# Fitting a minibinder to a leucine-rich repeat protein

A tyrosine stands out from the strands at this binding site, with hydrophobic side chains and lysines nearby. It belongs to the target, Leucine-rich repeats and IQ motif containing 3 from Clupeocephala, of which the sequence here may be a single domain.

Target sequence: RCNGNVTSYLFEFFNEKDLKDILMVRLSSLLLKSLDQIGSCRALRICILADNFLTRIEALMECTRLVKLDLKGNQIVQLPDASCWSHLTELQLLYLHDNNISTWNNIKGLSGCLNLTALTLYDTPLSLKKSYRHCLVNSIWSLKALDNFVISDEEIIQKWSLPIRFKAMNQHLCVKIILIC

Starting minibinder, 67 residues: MTREELKEEFMENLEDYLKEYEEHGFVVIVVDDLIDIFPPANAPEDFKAIEATKEEFVEALVEVYLN

This is the structural model for those sequences.
Amino acid sequence: RCNGNVTSYLFEFFNEKDLKDILMVRLSSLLLKSLDQIGSCRALRICILADNFLTRIEALMECTRLVKLDLKGNQIVQLPDASCWSHLTELQLLYLHDNNISTWNNIKGLSGCLNLTALTLYDTPLSLKKSYRHCLVNSIWSLKALDNFVISDEEIIQKWSLPIRFKAMNQHLCVKIILIC
Amino acid sequence: MTREELKEEFMENLEDYLKEYEEHGFVVIVVDDLIDIFPPANAPEDFKAIEATKEEFVEALVEVYLN
């Protein structure tokens, strides 16, 4: 079924009255265009909607328990205002890469995300601006990782002596992810 | 130890394995059953971000231990 909205997929698995109990949604690559009743998922902690055709995400601002929000690979241009994002007090992970965000004004609402720890915005027109990384790091003080890399410092890495296990773990987990995708 | 006993041991000690990443400059974020790990900015180029469930992470630990 190609309705392009989240509600039809939610009702395949849940009664309308049970939406408030959903903790995680994973609806990637489903040609979704609309979030319609996702805001009824008031307990939602993890929302993964990668590789759809979403342009407006305001409905997600009702999901105040969100901790991880993955919106990569959509058509988002403008983010909601800071007053909306300030309600998401538990939000730590926000993936927005491969979207159509082009100006600083498009993301100024992220100033309301006081606990945001990791953010991606690469592969957007905004990421092509001069001093892009510097401006974001100085604008979102809670951030520890931007575009999949830690926001600090080179000196620890100069003495790189990682357990061999770390490289093996990365190979196993990355290969598994690639094969799935 | 059997493979299943190894899984149980690694799951019981998962926090220690994740802390080891943090001690080496990685950022680790755990949300319920999901783990996101980000490498330091000047890590070797073949290091990539990890997104895995706790079970997937433990299975990888088992494979690495046995091989």

All structures and binding outcomes here are computed, not measured. Each mutant is made from the incumbent, the best design so far, and compared with it.

## The binder's first and second strands

Problem: What does Asp36 to Val, in the binder's second strand, do?

Solution: The mutant is predicted to bind more weakly. Asp36 forms a salt bridge with target Lys68, hydrogen-bonds to Tyr95 and rests against Leu93. Valine can make neither polar interaction, which may explain why the mutant has no reliable docked position.

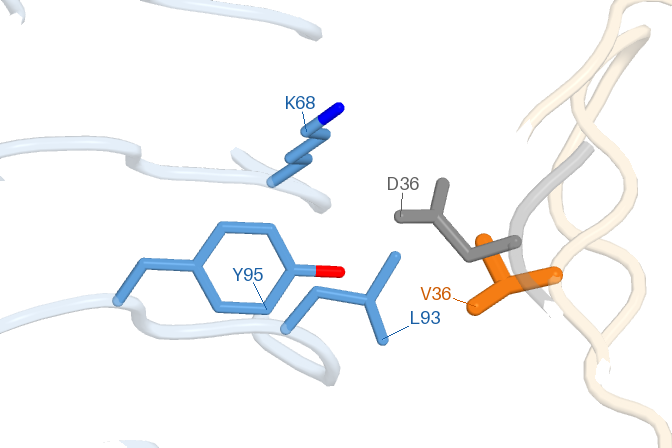
Asp36 to Val is shown with the old side chain gray, the new one orange, and target Lys68, Leu93 and Tyr95 blue. Here and below, any dashes link polar atoms that lie close in one sampled model; the text follows the consensus of the predictions, so the two can differ.

Problem: How does Val27 to Asp fare in the first strand?

Solution: The predicted effect is negative. Val27 lies against target Lys144 and Val150, whereas the mutant's placement is uncertain. A nearby lysine might seem to invite an acid, but much of its side chain is hydrocarbon, and this spot probably favors nonpolar packing.

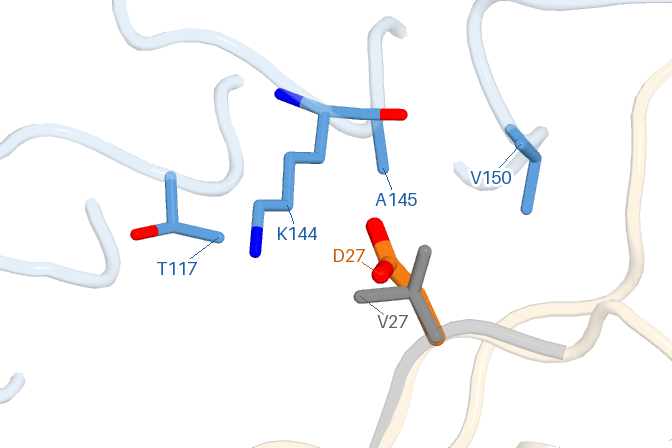
Val27 to Asp is overlaid on the incumbent's pose beside target Thr117, Lys144, Ala145 and Val150.

## The helices and the first strand

Problem: What follows from Glu20 to Met in the first helix?

Solution: Predicted binding is about the same, and the incumbent stays. Glu20 pairs with target Arg165 and leans on Phe166, while methionine only grazes Phe166. Binder Val27 also loses contact with target Lys144. The salt bridge apparently adds little.

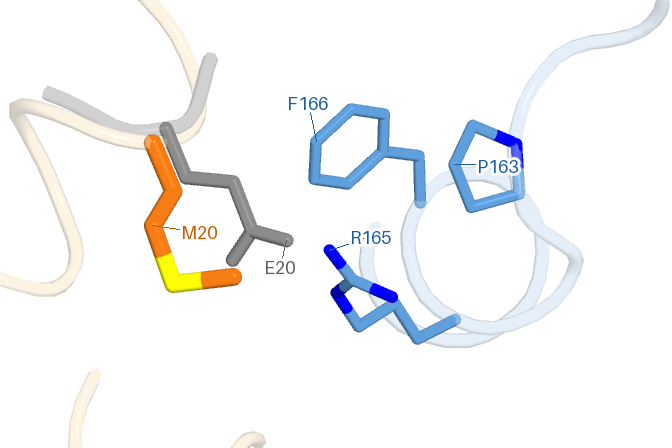
Glu20 to Met appears with target Pro163, Arg165 and Phe166.

Problem: What about Val27 to Phe in the first strand?

Solution: This mutant is inferior by the score. Valine's packing against target Lys144 and Val150 gives way to an ill-defined complex. Since both aspartate and phenylalanine fall short, the position seems to need a side chain that is compact as well as nonpolar.

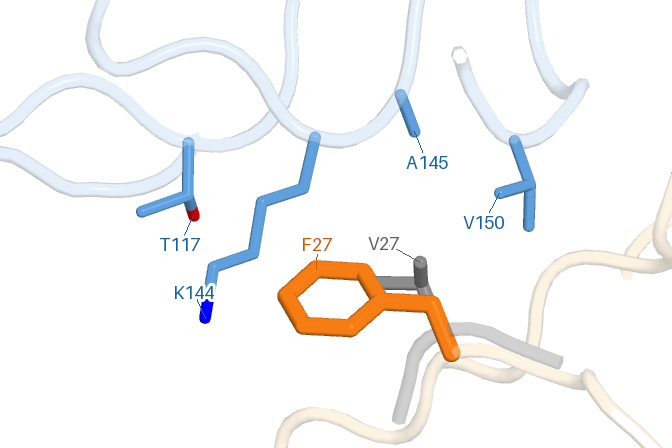
Val27 to Phe is drawn with target Thr117, Lys144, Ala145 and Val150.

Problem: How does Glu63 to Gly, in the second helix, compare?

Solution: It is about level with the incumbent and is not kept. Glu63 touches target His172, while glycine makes no lasting contact, suggesting that this interaction is dispensable.

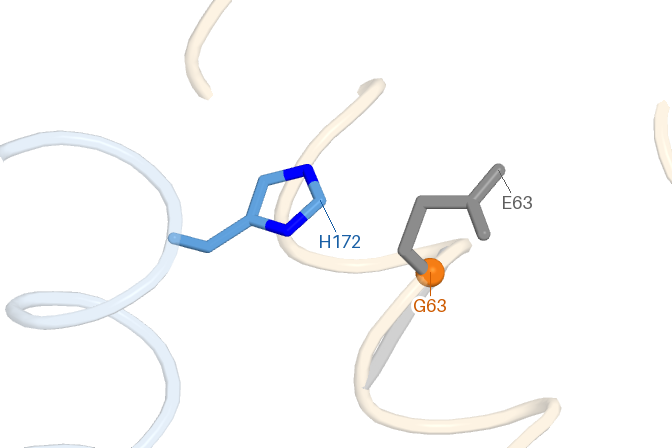
Glu63 to Gly is shown beside target His172.

Problem: What is the effect of Val31 to Asp in the first strand?

Solution: It is a predicted loss. Val31 nestles against target Ile46 and Val67, and the mutant cannot be placed with confidence. Burying a carboxylate against these hydrocarbon side chains would likely strip away its water with little compensation.

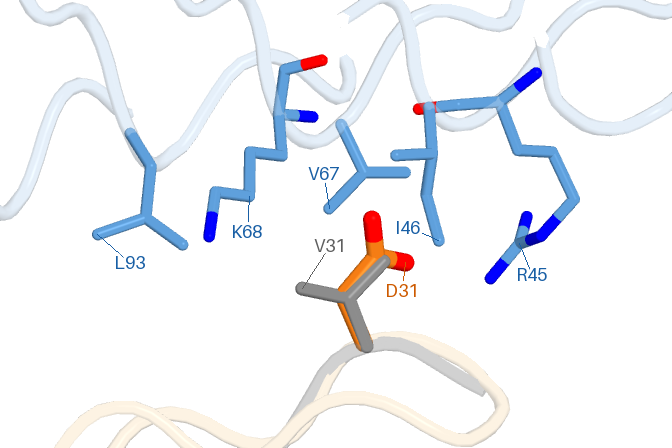
Val31 to Asp is overlaid on the incumbent's pose near target Arg45, Ile46 and Val67.

## The second strand and the loop beyond it

Problem: What happens with the binder's loop substitution Glu45 to Pro?

Solution: Binding is predicted to weaken. Glu45 has no steady partner on the target, so contacts do not explain the loss or the mutant's uncertain docking. Proline restricts the backbone and may distort the loop.

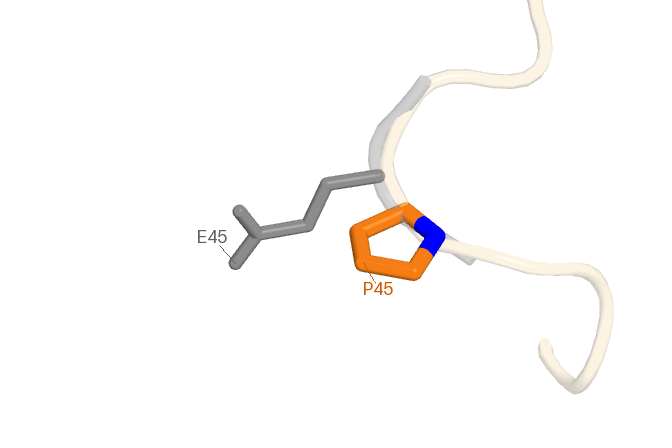
Glu45 to Pro is shown with no target residue close enough to draw.

Problem: How does Lys48 to Arg fare in the same loop?

Solution: The predicted effect is neutral, and lysine stays. Lys48 hydrogen-bonds through its backbone to target Asn170 and touches Cys174. Arginine holds neither contact, and binder Asp46 loses its salt bridge to target Lys167, so these interactions appear to matter little.

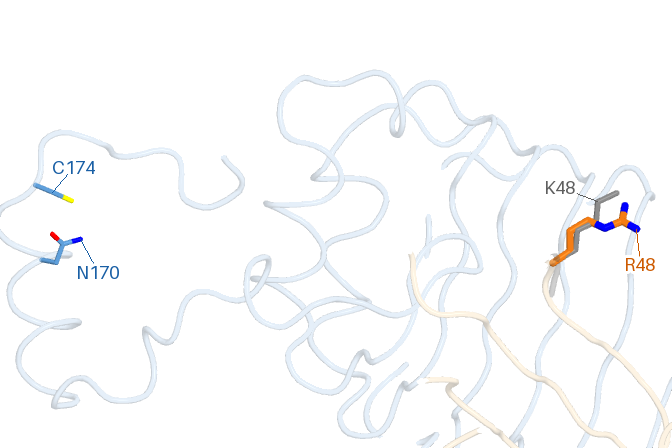
Lys48 to Arg appears with target Asn170 and Cys174.

Problem: What does Phe38 to Asp do in the second strand?

Solution: The mutant is predicted to bind more weakly. The Phe38 ring sits among target Leu93, Tyr95, Ala118, Ala145 and Asn148, but with aspartate no dependable arrangement emerges. A short, charged side chain probably cannot cover this largely nonpolar patch.

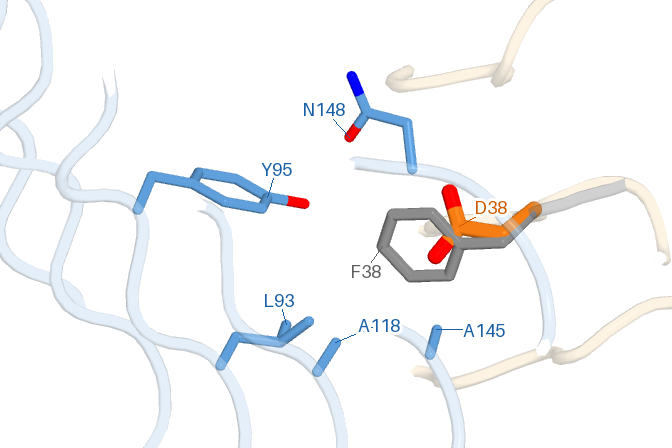
Phe38 to Asp is overlaid on the incumbent's pose among target Leu93, Tyr95, Ala118, Ala145 and Asn148.

Problem: What comes of Ala41 to Phe in the loop?

Solution: The score hardly moves, so alanine remains. Either side chain only brushes target Phe149 and Val150, and in the mutant binder Val27 loses touch with target Lys144. The added ring seems to find no pocket to fill.

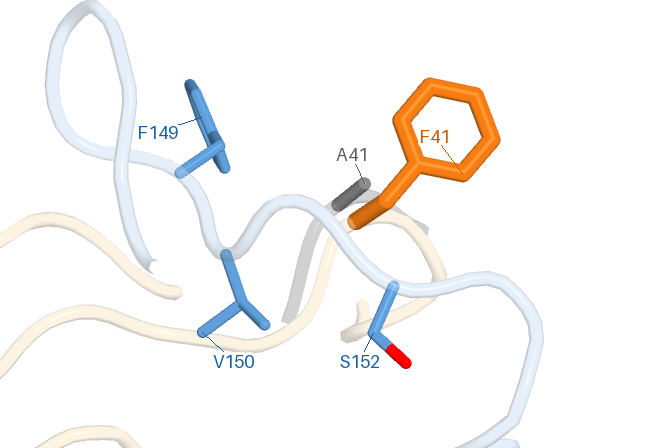
Ala41 to Phe is drawn with target Phe149, Val150 and Ser152.

## Across the binder's strands

Problem: How does Glu51 to Ala, in the third strand, compare?

Solution: It brings a large predicted loss. Glu51 forms salt bridges with target Lys68 and Lys72 and lies against Tyr95, though the like-charged Asp70 is close. With alanine, the binder has no convincing position. Attraction to the lysines probably outweighs any repulsion from Asp70.

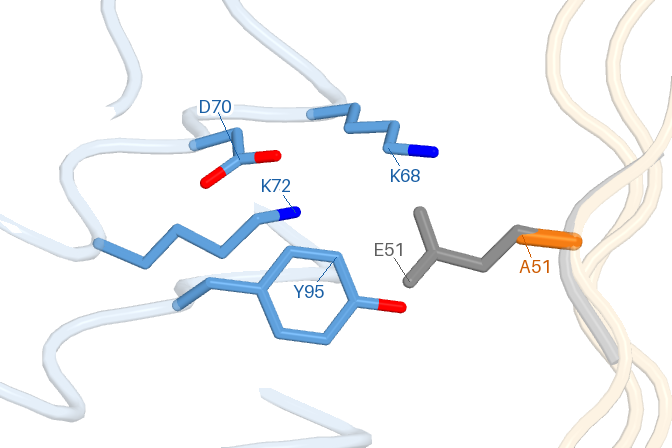
Glu51 to Ala appears with target Lys68, Asp70, Lys72 and Tyr95.

Problem: What follows from Ile29 to Val in the first strand?

Solution: The mutant is predicted to bind more tightly and becomes the incumbent. Valine keeps isoleucine's contacts with target Leu93 and Thr117 and adds Gln92. Being one carbon smaller but still branched and suited to a strand, it may let the surfaces settle closer together.

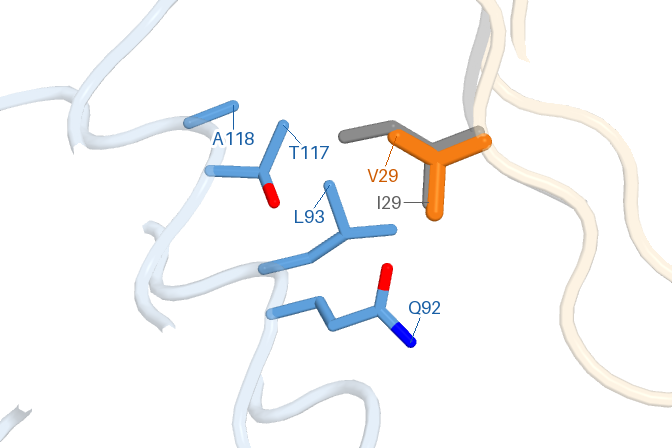
Ile29 to Val is shown with target Gln92, Leu93, Thr117 and Ala118.

Problem: What about Phe38 to Trp in the second strand?

Solution: It is far inferior by the score. Phenylalanine fits against target Leu93, Tyr95, Ala118, Ala145 and Asn148, whereas tryptophan leaves the docking unresolved. Together with the aspartate result, this suggests a hydrophobic hollow with too little room for a double ring.

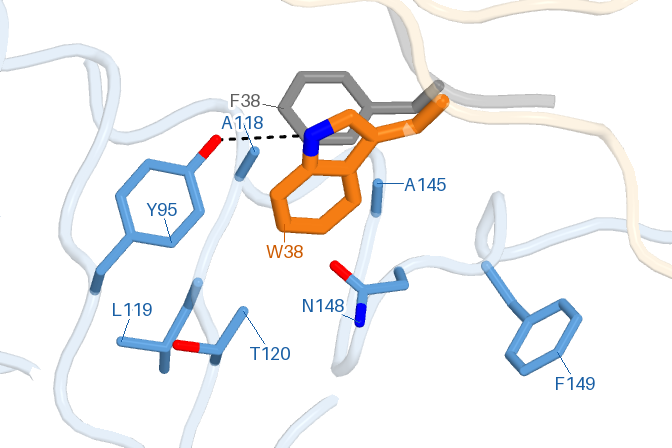
Phe38 to Trp is drawn among target residues including Tyr95, Ala118, Ala145 and Asn148.

## The loop before the first strand, and the second helix

Problem: What does the loop substitution Phe26 to Tyr do?

Solution: The predicted effect is positive, and Tyr26 joins Val29 in the incumbent. Phe26 rests on target Leu162 and Phe166, while tyrosine only skims Val150. The binder shifts, its Glu20 losing target Arg165 and Phe166 and its Tyr21 also leaving Phe166. The added hydroxyl may favor a different seating, but these contact changes do not explain the gain.

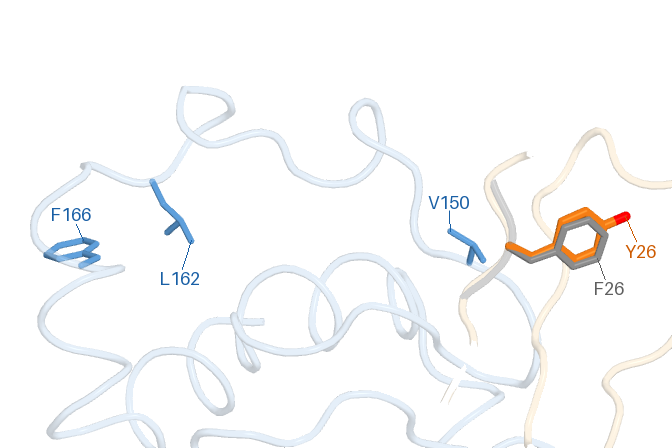
Phe26 to Tyr appears with target Val150, Leu162 and Phe166.

Problem: How does Ala60 to Leu fare in the second helix?

Solution: It is a predicted gain and is carried forward. Ala60 touches target Met169, His172 and Leu173 in the starting design, but has no stable target contact in the incumbent, and neither does leucine. Contacts offer no explanation, though leucine might improve packing within the binder.

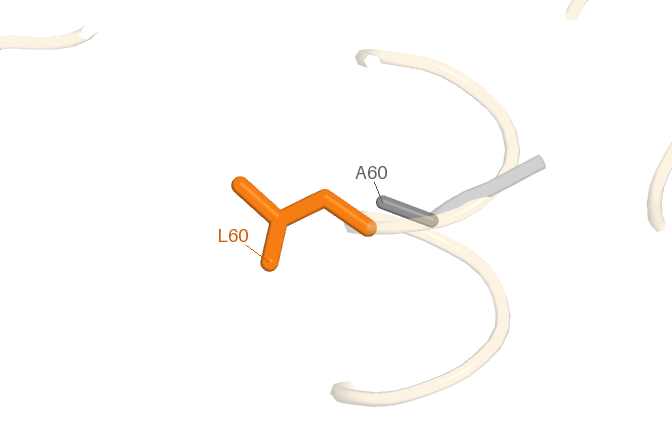
Ala60 to Leu is shown with no target residue near enough to draw.

## What this target wants from a binder

The best design combines Ile29 to Val, Phe26 to Tyr and Ala60 to Leu. It is far superior to the start by the score, and its interface is confidently modelled.

Final sequence: MTREELKEEFMENLEDYLKEYEEHGYVVVVVDDLIDIFPPANAPEDFKAIEATKEEFVELLVEVYLN

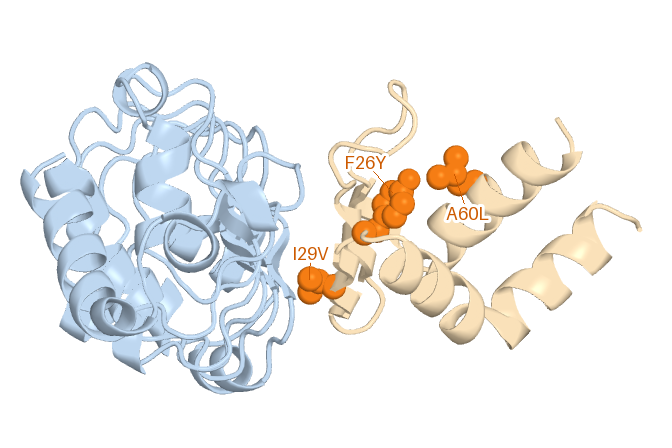
The final complex shows the target in pale blue, the binder in pale orange, and side chains that differ from the start as orange spheres.

The predictions favor an interface carried by the binder's strands. Compact nonpolar side chains suit the first strand: Val27 against target Lys144 and Val150, Val29 against Gln92, Leu93 and Thr117, and Val31 against Ile46 and Val67. Around target Tyr95, they favor phenylalanine at binder position 38 and acids at 36 and 51, with Asp36 meeting target Lys68 and Glu51 meeting Lys68 and Lys72.

Other contacts persist but are untested, including binder Asp32 with target Arg45, binder Leu34 with target Ile46, and the backbone hydrogen bond between binder Pro39 and target Val150. The binder's Tyr26 and Leu60 are favored for reasons the contacts leave open, and its helices need not touch the target.

In the binder, the predictions argue against removing the acids at 36 and 51, placing aspartate at 27, 31 or 38, enlarging 27 to phenylalanine or 38 to tryptophan, and putting proline at 45.